Scientist: The target is bacterial ribose 5-phosphate isomerase B, and the site is a mostly helical surface with an adjoining loop.

Target sequence: MRVALAADHAGVTLKELVKPVLDEMGVTYEDFGTHSMEAVDYPDFAARVARDVAGGRSDRGILVCGTAIGMAMAANKVRGIRAAPVGDLATARLSRSHNDANILALGARVTPTDLALAIVRAFLTTTFEGGRHERRVRKIAALEDGAALERPMSSSSAVSHTS

Starting 74-residue minibinder: SEELKHFAFNIVEPMFRTFFGWSDKDMEEYKKKMRKIIERFKREGKKMTMEDAFKAMRKVYREVMKRIKEERKQ

Predicted structure:
């Protein structure tokens, strides 16, 4: 397994503490920055990781910012990416098992460090369940193609009550 | 600096004890090695950046883990 890492300045310390956890798990990684506490724009770093994962060079990505939200939003603009902003173990596991998330986003200002590192382990060791979940993941992917969403329920649902 | 020492010693220790089960011996080895790296920067007239502290932490972590793994094989 290969992991792409990045953080903005708010997440750089937590990003560096993820590295010993990956080493202990036997997981290889590439760090796309940032490398210092100087302020940077998080979408630049989200894009680097997201493109690396979408291109198939890395199996998973881990992004760290203050709240996880901005990193997830930015990464989710890249075709093929399912980035999950995660703050607890249950959603870490479900983001993998139900959603086939390929990028984890962590919030260094809002998640205690020990929990964030446990989330990394849970995310990287939980398998996708497939089945009905695969069908739903394919519908997420279809949105990227501009595929027509299913037509809204007809406003005549009250008229077609017997159907 | 105080921020660097806080990272290297205060932030790292609970994590290594809790996540990797490091003993007092393991933590003392880490602290000794980290102090030597910090003193080497000072002796050479170099300011240790936070990026340098991150790299030092990883280097020392790997050295201590290598020793731990060798002991477990015996």
């Amino acid at each position: 397994m290969r992991v792409a890492l990045a953080a903005d300045h708010a997440g750089v310390t937590l990003k560096e503490l993820v590295k010993p956890v990956l080493d202990e798990m036997g997981v290889t990684y590439e760090d796309f920055g940032t490398h210092s506490m100087e302020a940077v724009d998080y979408p630049d770093f989200a894009a680097r990781v997201a493109r690396d994962v979408a291109g198939g060079r890395s199996d998973r990505g881990i992004l760290v910012c203050g709240t996880a939200i901005g990193m997830a939003m930015a990464a989710n603009k890249v075709r093929g990416i399912r980035a999950a902003p995660v703050g607890d173990l249950a959603t870490a596991r479900l983001s993998r098992s139900h959603n086939d998330a390929n990028i984890l986003a962590l919030g260094a200002r809002v998640t205690p460090t020990d929990l964030a590192l446990a989330i990394v382990r849970a995310f990287l060791t939980t398998t996708f369940e497939g089945g009905r979940h695969e069908r739903r993941v394919r519908k997420i992917a279809a949105l990227e193609d501009g595929a027509a969403l299913e037509r809204p329920m007809s406003s005549s649902s009250a008229v077609s009550h017997t159907s | 600096s105080e921020e660097l020492k806080h990272f290297a010693f205060n932030i790292v220790e609970p994590m290594f004890r809790t996540f990797f089960g490091w003993s007092d011996k393991d933590m003392e080895e880490y602290k000794k090695k980290m102090r030597k790296i910090i003193e080497r920067f000072k002796r050479e007239g170099k300011k240790m950046t936070m990026e340098d502290a991150f790299k030092a932490m990883r280097k020392v972590y790997r050295e201590v883990m290598k020793r731990i793994k060798e002991e477990r094989k015996q």

How do they meet?

Colleague: The binder's first helix lies against target residues including L17, P20, V21 and L117. Its third helix also covers P20 and forms salt bridges to the target's E16 and D23. Every structure is computed, and every effect reflects a predicted interface rather than a measurement. Each variant is compared with the template, the best design so far.

Scientist: What does V12K do in the binder's first helix?

Colleague: It is predicted to be very harmful. Valine only grazes the target's L17, yet with lysine the binder has no reliable placement. Possibly a long, charged chain is poorly tolerated beside that nonpolar surface.

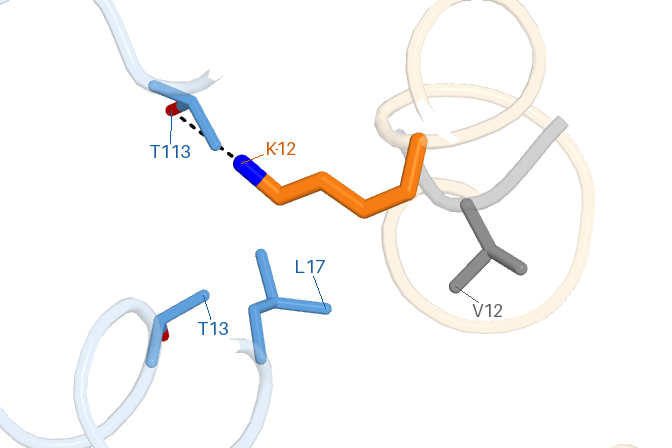
Binder edit V12K, with the old side chain gray, the new one orange, and target T13, L17 and T113 blue. Throughout, dashed lines are the polar contacts of just the one model drawn; the description keeps to bonds found in a majority of the models.

Scientist: And F16Y+F19I, further along that helix?

Colleague: The pair is predicted to be harmless, without improving on the template. Tyrosine loosens position 16's contact with the target's P20. Binder F19 rests against target V21, D114, L117, A118 and R121, whereas isoleucine keeps only L117. The salt bridge from binder R58 to target E16 also goes, so these contacts appear to have some slack.

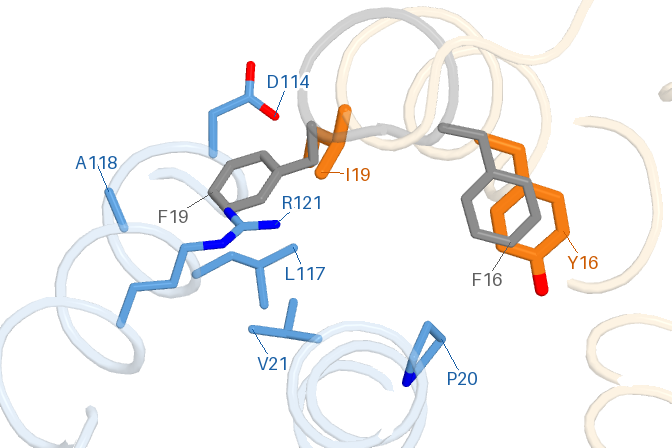
Binder edits F16Y+F19I with target P20, V21, D114, L117, A118 and R121.

Scientist: What about M50I in the third helix?

Colleague: The modelled interaction is essentially unchanged, so the template stays. Both side chains lean on M37 in the target's loop, suggesting that either nonpolar shape serves.

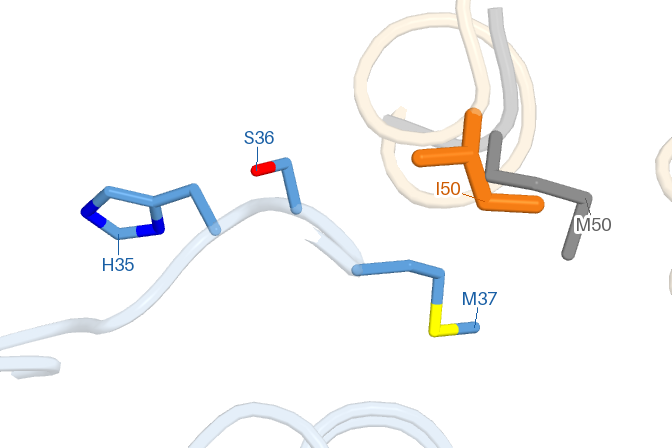
Binder edit M50I with target H35, S36 and M37.

Scientist: How does F19V fare?

Colleague: There is no predicted gain or loss, and the template keeps phenylalanine. The smaller valine still reaches target D114 and L117, while binder M15 shifts from target L117 to T113. The ring's wider reach seems dispensable.

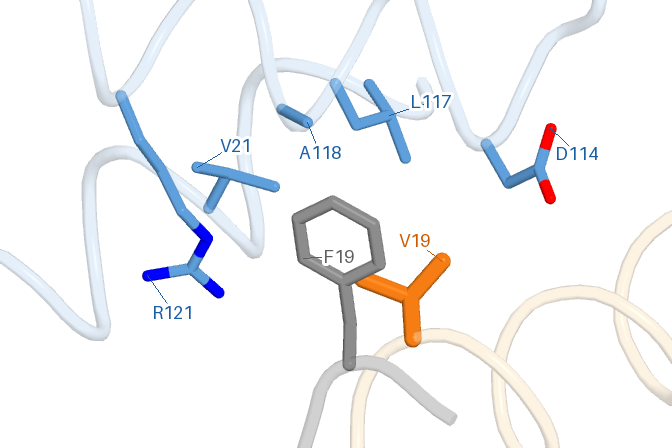
Binder edit F19V with target V21, D114, L117, A118 and R121.

Scientist: What happens with Y61W in the third helix?

Colleague: The modelled interaction gets stronger, and this variant becomes the template. Tyrosine lies against target P20 and D23 and hydrogen bonds to the P20 backbone. Tryptophan gives up that bond but extends the packing to E24. Its broader ring may cover this stretch of helix better, even though binder F16 loses its P20 contact and binder R62 its hydrogen bond to target Y29.

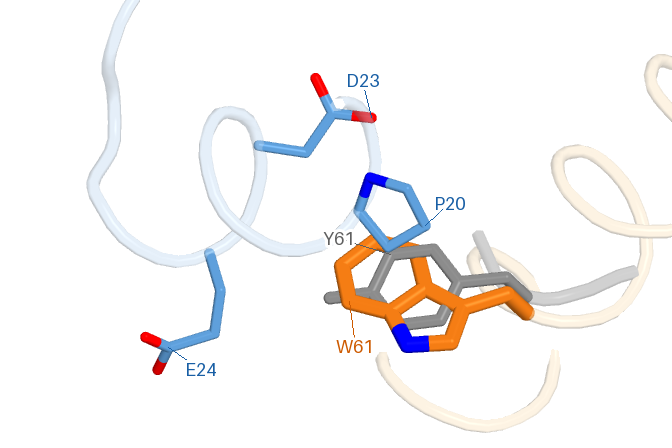
Binder edit Y61W with target P20, D23 and E24.

Scientist: And a small polar side chain, with F19T?

Colleague: It is predicted to be harmless, though it is not carried forward. In this template phenylalanine sits against target D114, L117 and A118, while threonine merely skims the area. Close packing here apparently contributes little.

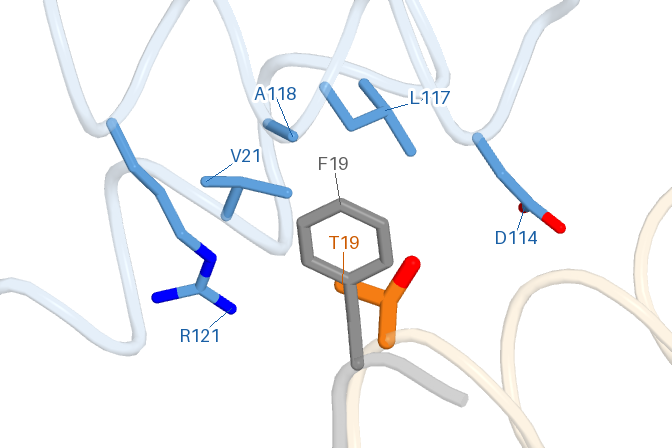
Binder edit F19T with target V21, D114, L117, A118 and R121.

Scientist: What does F20D do next door?

Colleague: It brings a large predicted loss. Phenylalanine covers target P20, V21 and E24; with aspartate, the binder sits differently and the new side chain hydrogen bonds to target T113. The original arrangement probably suffers from losing nonpolar cover and placing a negative charge near E24.

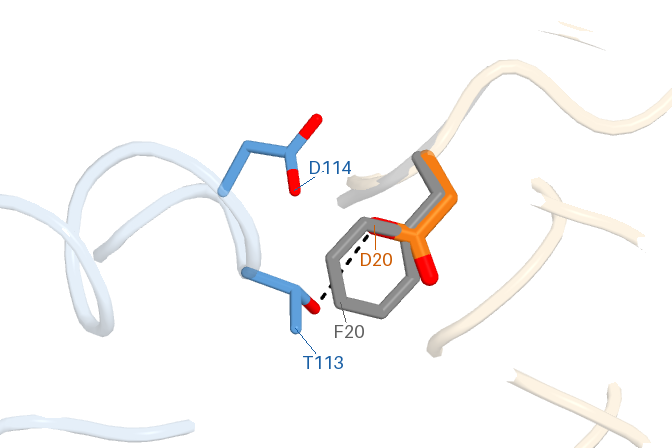
Binder edit F20D, with the old binder laid onto the new pose, and target T113 and D114.

Scientist: How about E51D+M57L, both in the third helix?

Colleague: The modelled interaction gets much weaker. The shorter aspartate keeps only a trace of glutamate's contact with target H35, and leucine loses methionine's hold on target P20. This variant alone cannot say which matters.

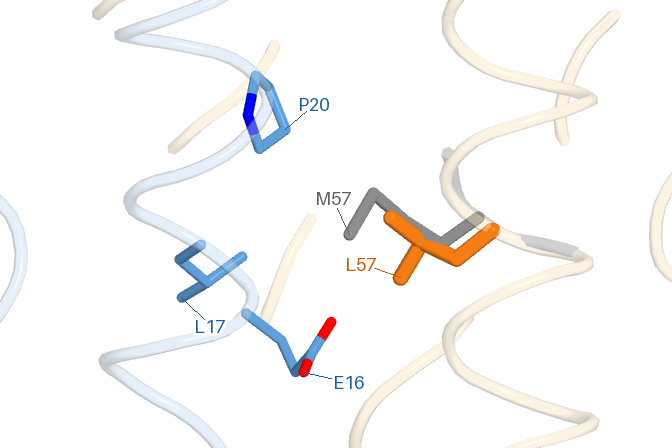
Binder edit M57L, from E51D+M57L, with target E16, L17 and P20.

Scientist: Then what about M57L alone?

Colleague: It too is predicted to be very harmful, enough to account for the pair's result. Leucine again makes no lasting contact with the target. Methionine's longer, flexible chain may reach target P20 where a branched one cannot.

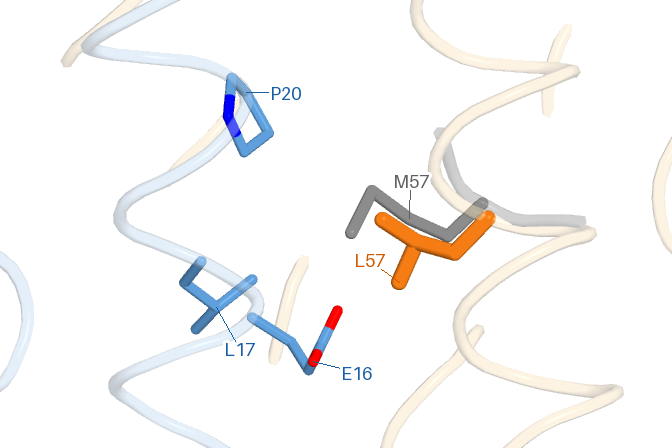
Binder edit M57L with target E16, L17 and P20.

Scientist: Back in the first helix, what does M15V do?

Colleague: That edit is predicted to be helpful and joins Y61W in the template. Methionine lies against target L17 and L117, whereas valine meets T113, and binder I11 gains contact with target T13. A compact side chain may let the helix settle more comfortably.

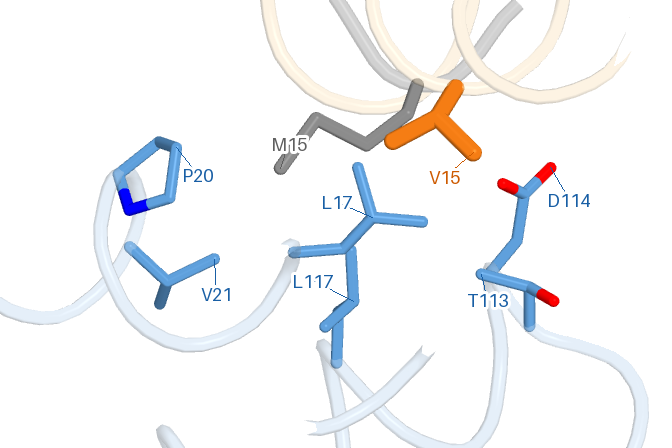
Binder edit M15V with target L17, P20, V21, T113, D114 and L117.

Scientist: And F16R beside it?

Colleague: A large predicted loss follows. Phenylalanine only brushes target L17, and arginine brushes L17 and P20, so direct contacts explain little. However, binder I11 and M57 lose their packing on target T13 and P20, respectively. A charge here may unsettle the nonpolar surroundings.

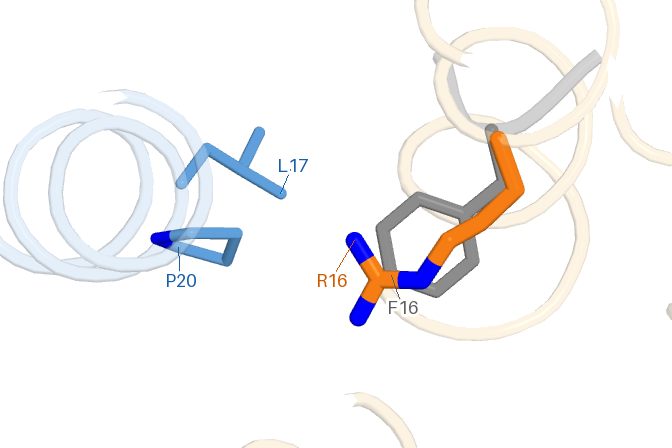
Binder edit F16R with target L17 and P20.

Scientist: What about E3V, near the binder's amino terminus?

Colleague: The modelled interaction holds steady, and the template is kept. Glutamate hardly reaches target M37, and valine has no consistent partner. Binder M50 also loses contact with M37, suggesting that this edge of the interface is forgiving.

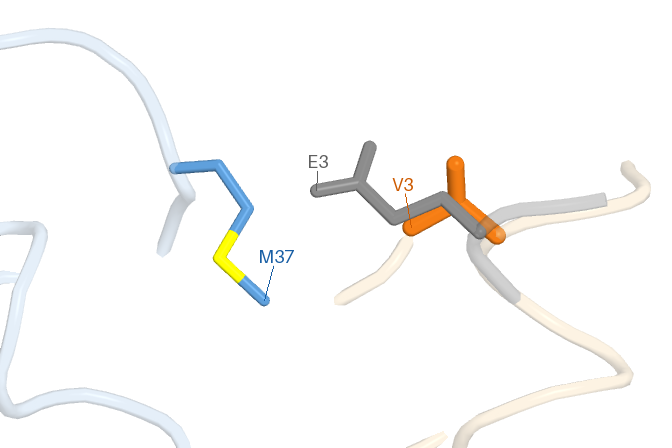
Binder edit E3V with target M37.

Scientist: How does L4V+F19V fare, at opposite ends of the first helix?

Colleague: Together they give a predicted gain, and both enter the template. Position 4 has no stable target contact before or after. At position 19, the ring's packing on target V21, L117, A118 and R121 gives way to valine's on D114 and L117, plus a backbone hydrogen bond to R121. F19V was neutral on an earlier template and L4V has no variant of its own, so neither can take the credit alone.

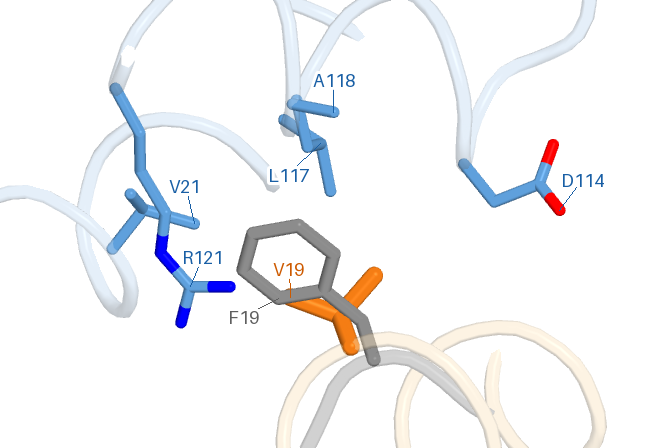
Binder edit F19V, from L4V+F19V, with target V21, D114, L117, A118 and R121.

Scientist: What happens with F7L in the same helix?

Colleague: The modelled interaction gets weaker. Phenylalanine spans target T13 and L17, while leucine just grazes T13. Binder V19 also loses its hydrogen bond, and binder M57 its contact with target P20. The ring's bulk may help seat both helices.

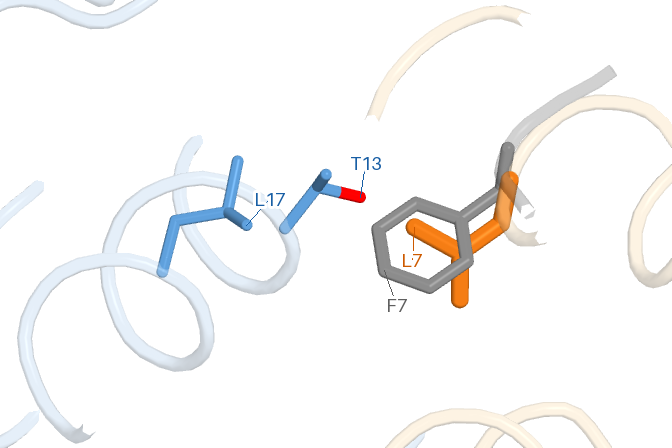
Binder edit F7L with target T13 and L17.

Scientist: And E51D by itself?

Colleague: It is predicted to be harmless, leaving the template as it is. Either acidic side chain makes only glancing contact with target H35. Binder R62 loses its salt bridge to target D23 at no evident cost.

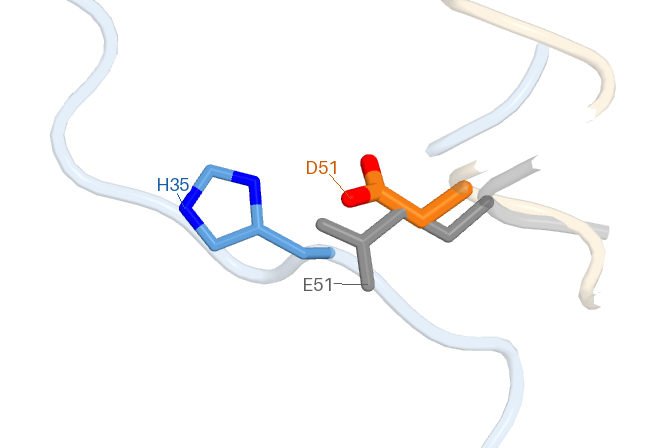
Binder edit E51D with target H35.

Scientist: What does V15I do?

Colleague: It gives neither a predicted gain nor a loss, so valine stays. Isoleucine keeps the contact with target T113 and adds D114, while binder F7 loses target L17. These changes may offset each other.

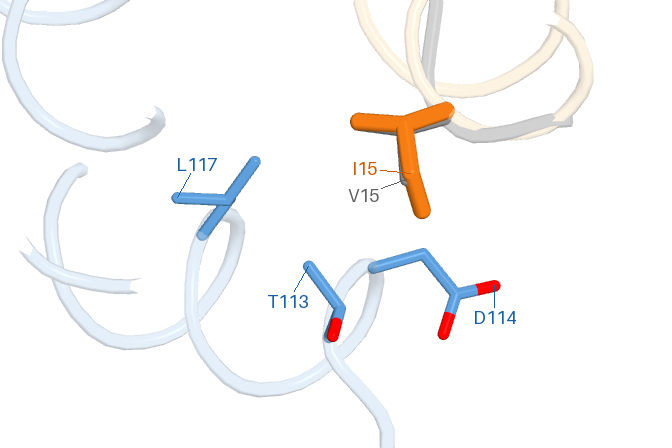
Binder edit V15I with target T113, D114 and L117.

Scientist: Which design comes out best overall?

Colleague: The one carrying L4V+M15V+F19V+Y61W. Its modelled interaction is much stronger than the starting design's, and its interface is predicted with confidence.

Its sequence: SEEVKHFAFNIVEPVFRTVFGWSDKDMEEYKKKMRKIIERFKREGKKMTMEDAFKAMRKVWREVMKRIKEERKQ

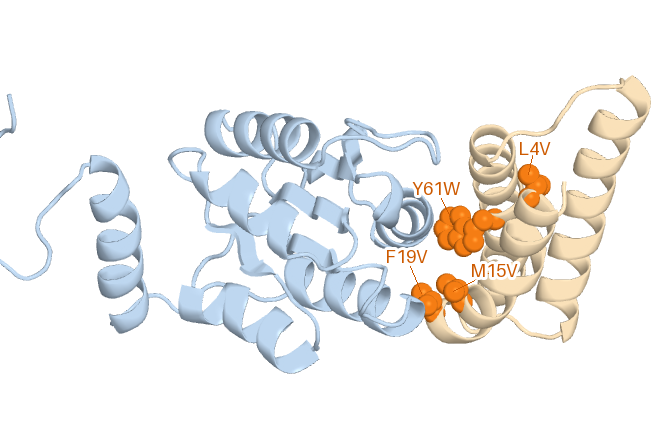
The whole final complex, with the target pale blue, the binder pale orange, and side chains that differ from the start as orange spheres.

Scientist: So what does this target want from a binder?

Colleague: The predictions favor nonpolar cover along the target helix running from T13 to E24. On the binder, that means phenylalanine at 7 and 20, methionine at 57 and tryptophan at 61. Binder F54 and R58 also contact this helix, though no variant tests them.

Near the target's T113 to L117, compact side chains suffice: valine or isoleucine at binder position 15, and valine at the tolerant position 19, favored together with valine at 4. Binder positions 3, 50 and 51 accept the replacements tried. The predictions argue against lysine at 12, arginine at 16 and aspartate at 20, all charges beside nonpolar surface, and against leucine at 7 or 57, where shape and reach seem to matter as well as hydrophobicity.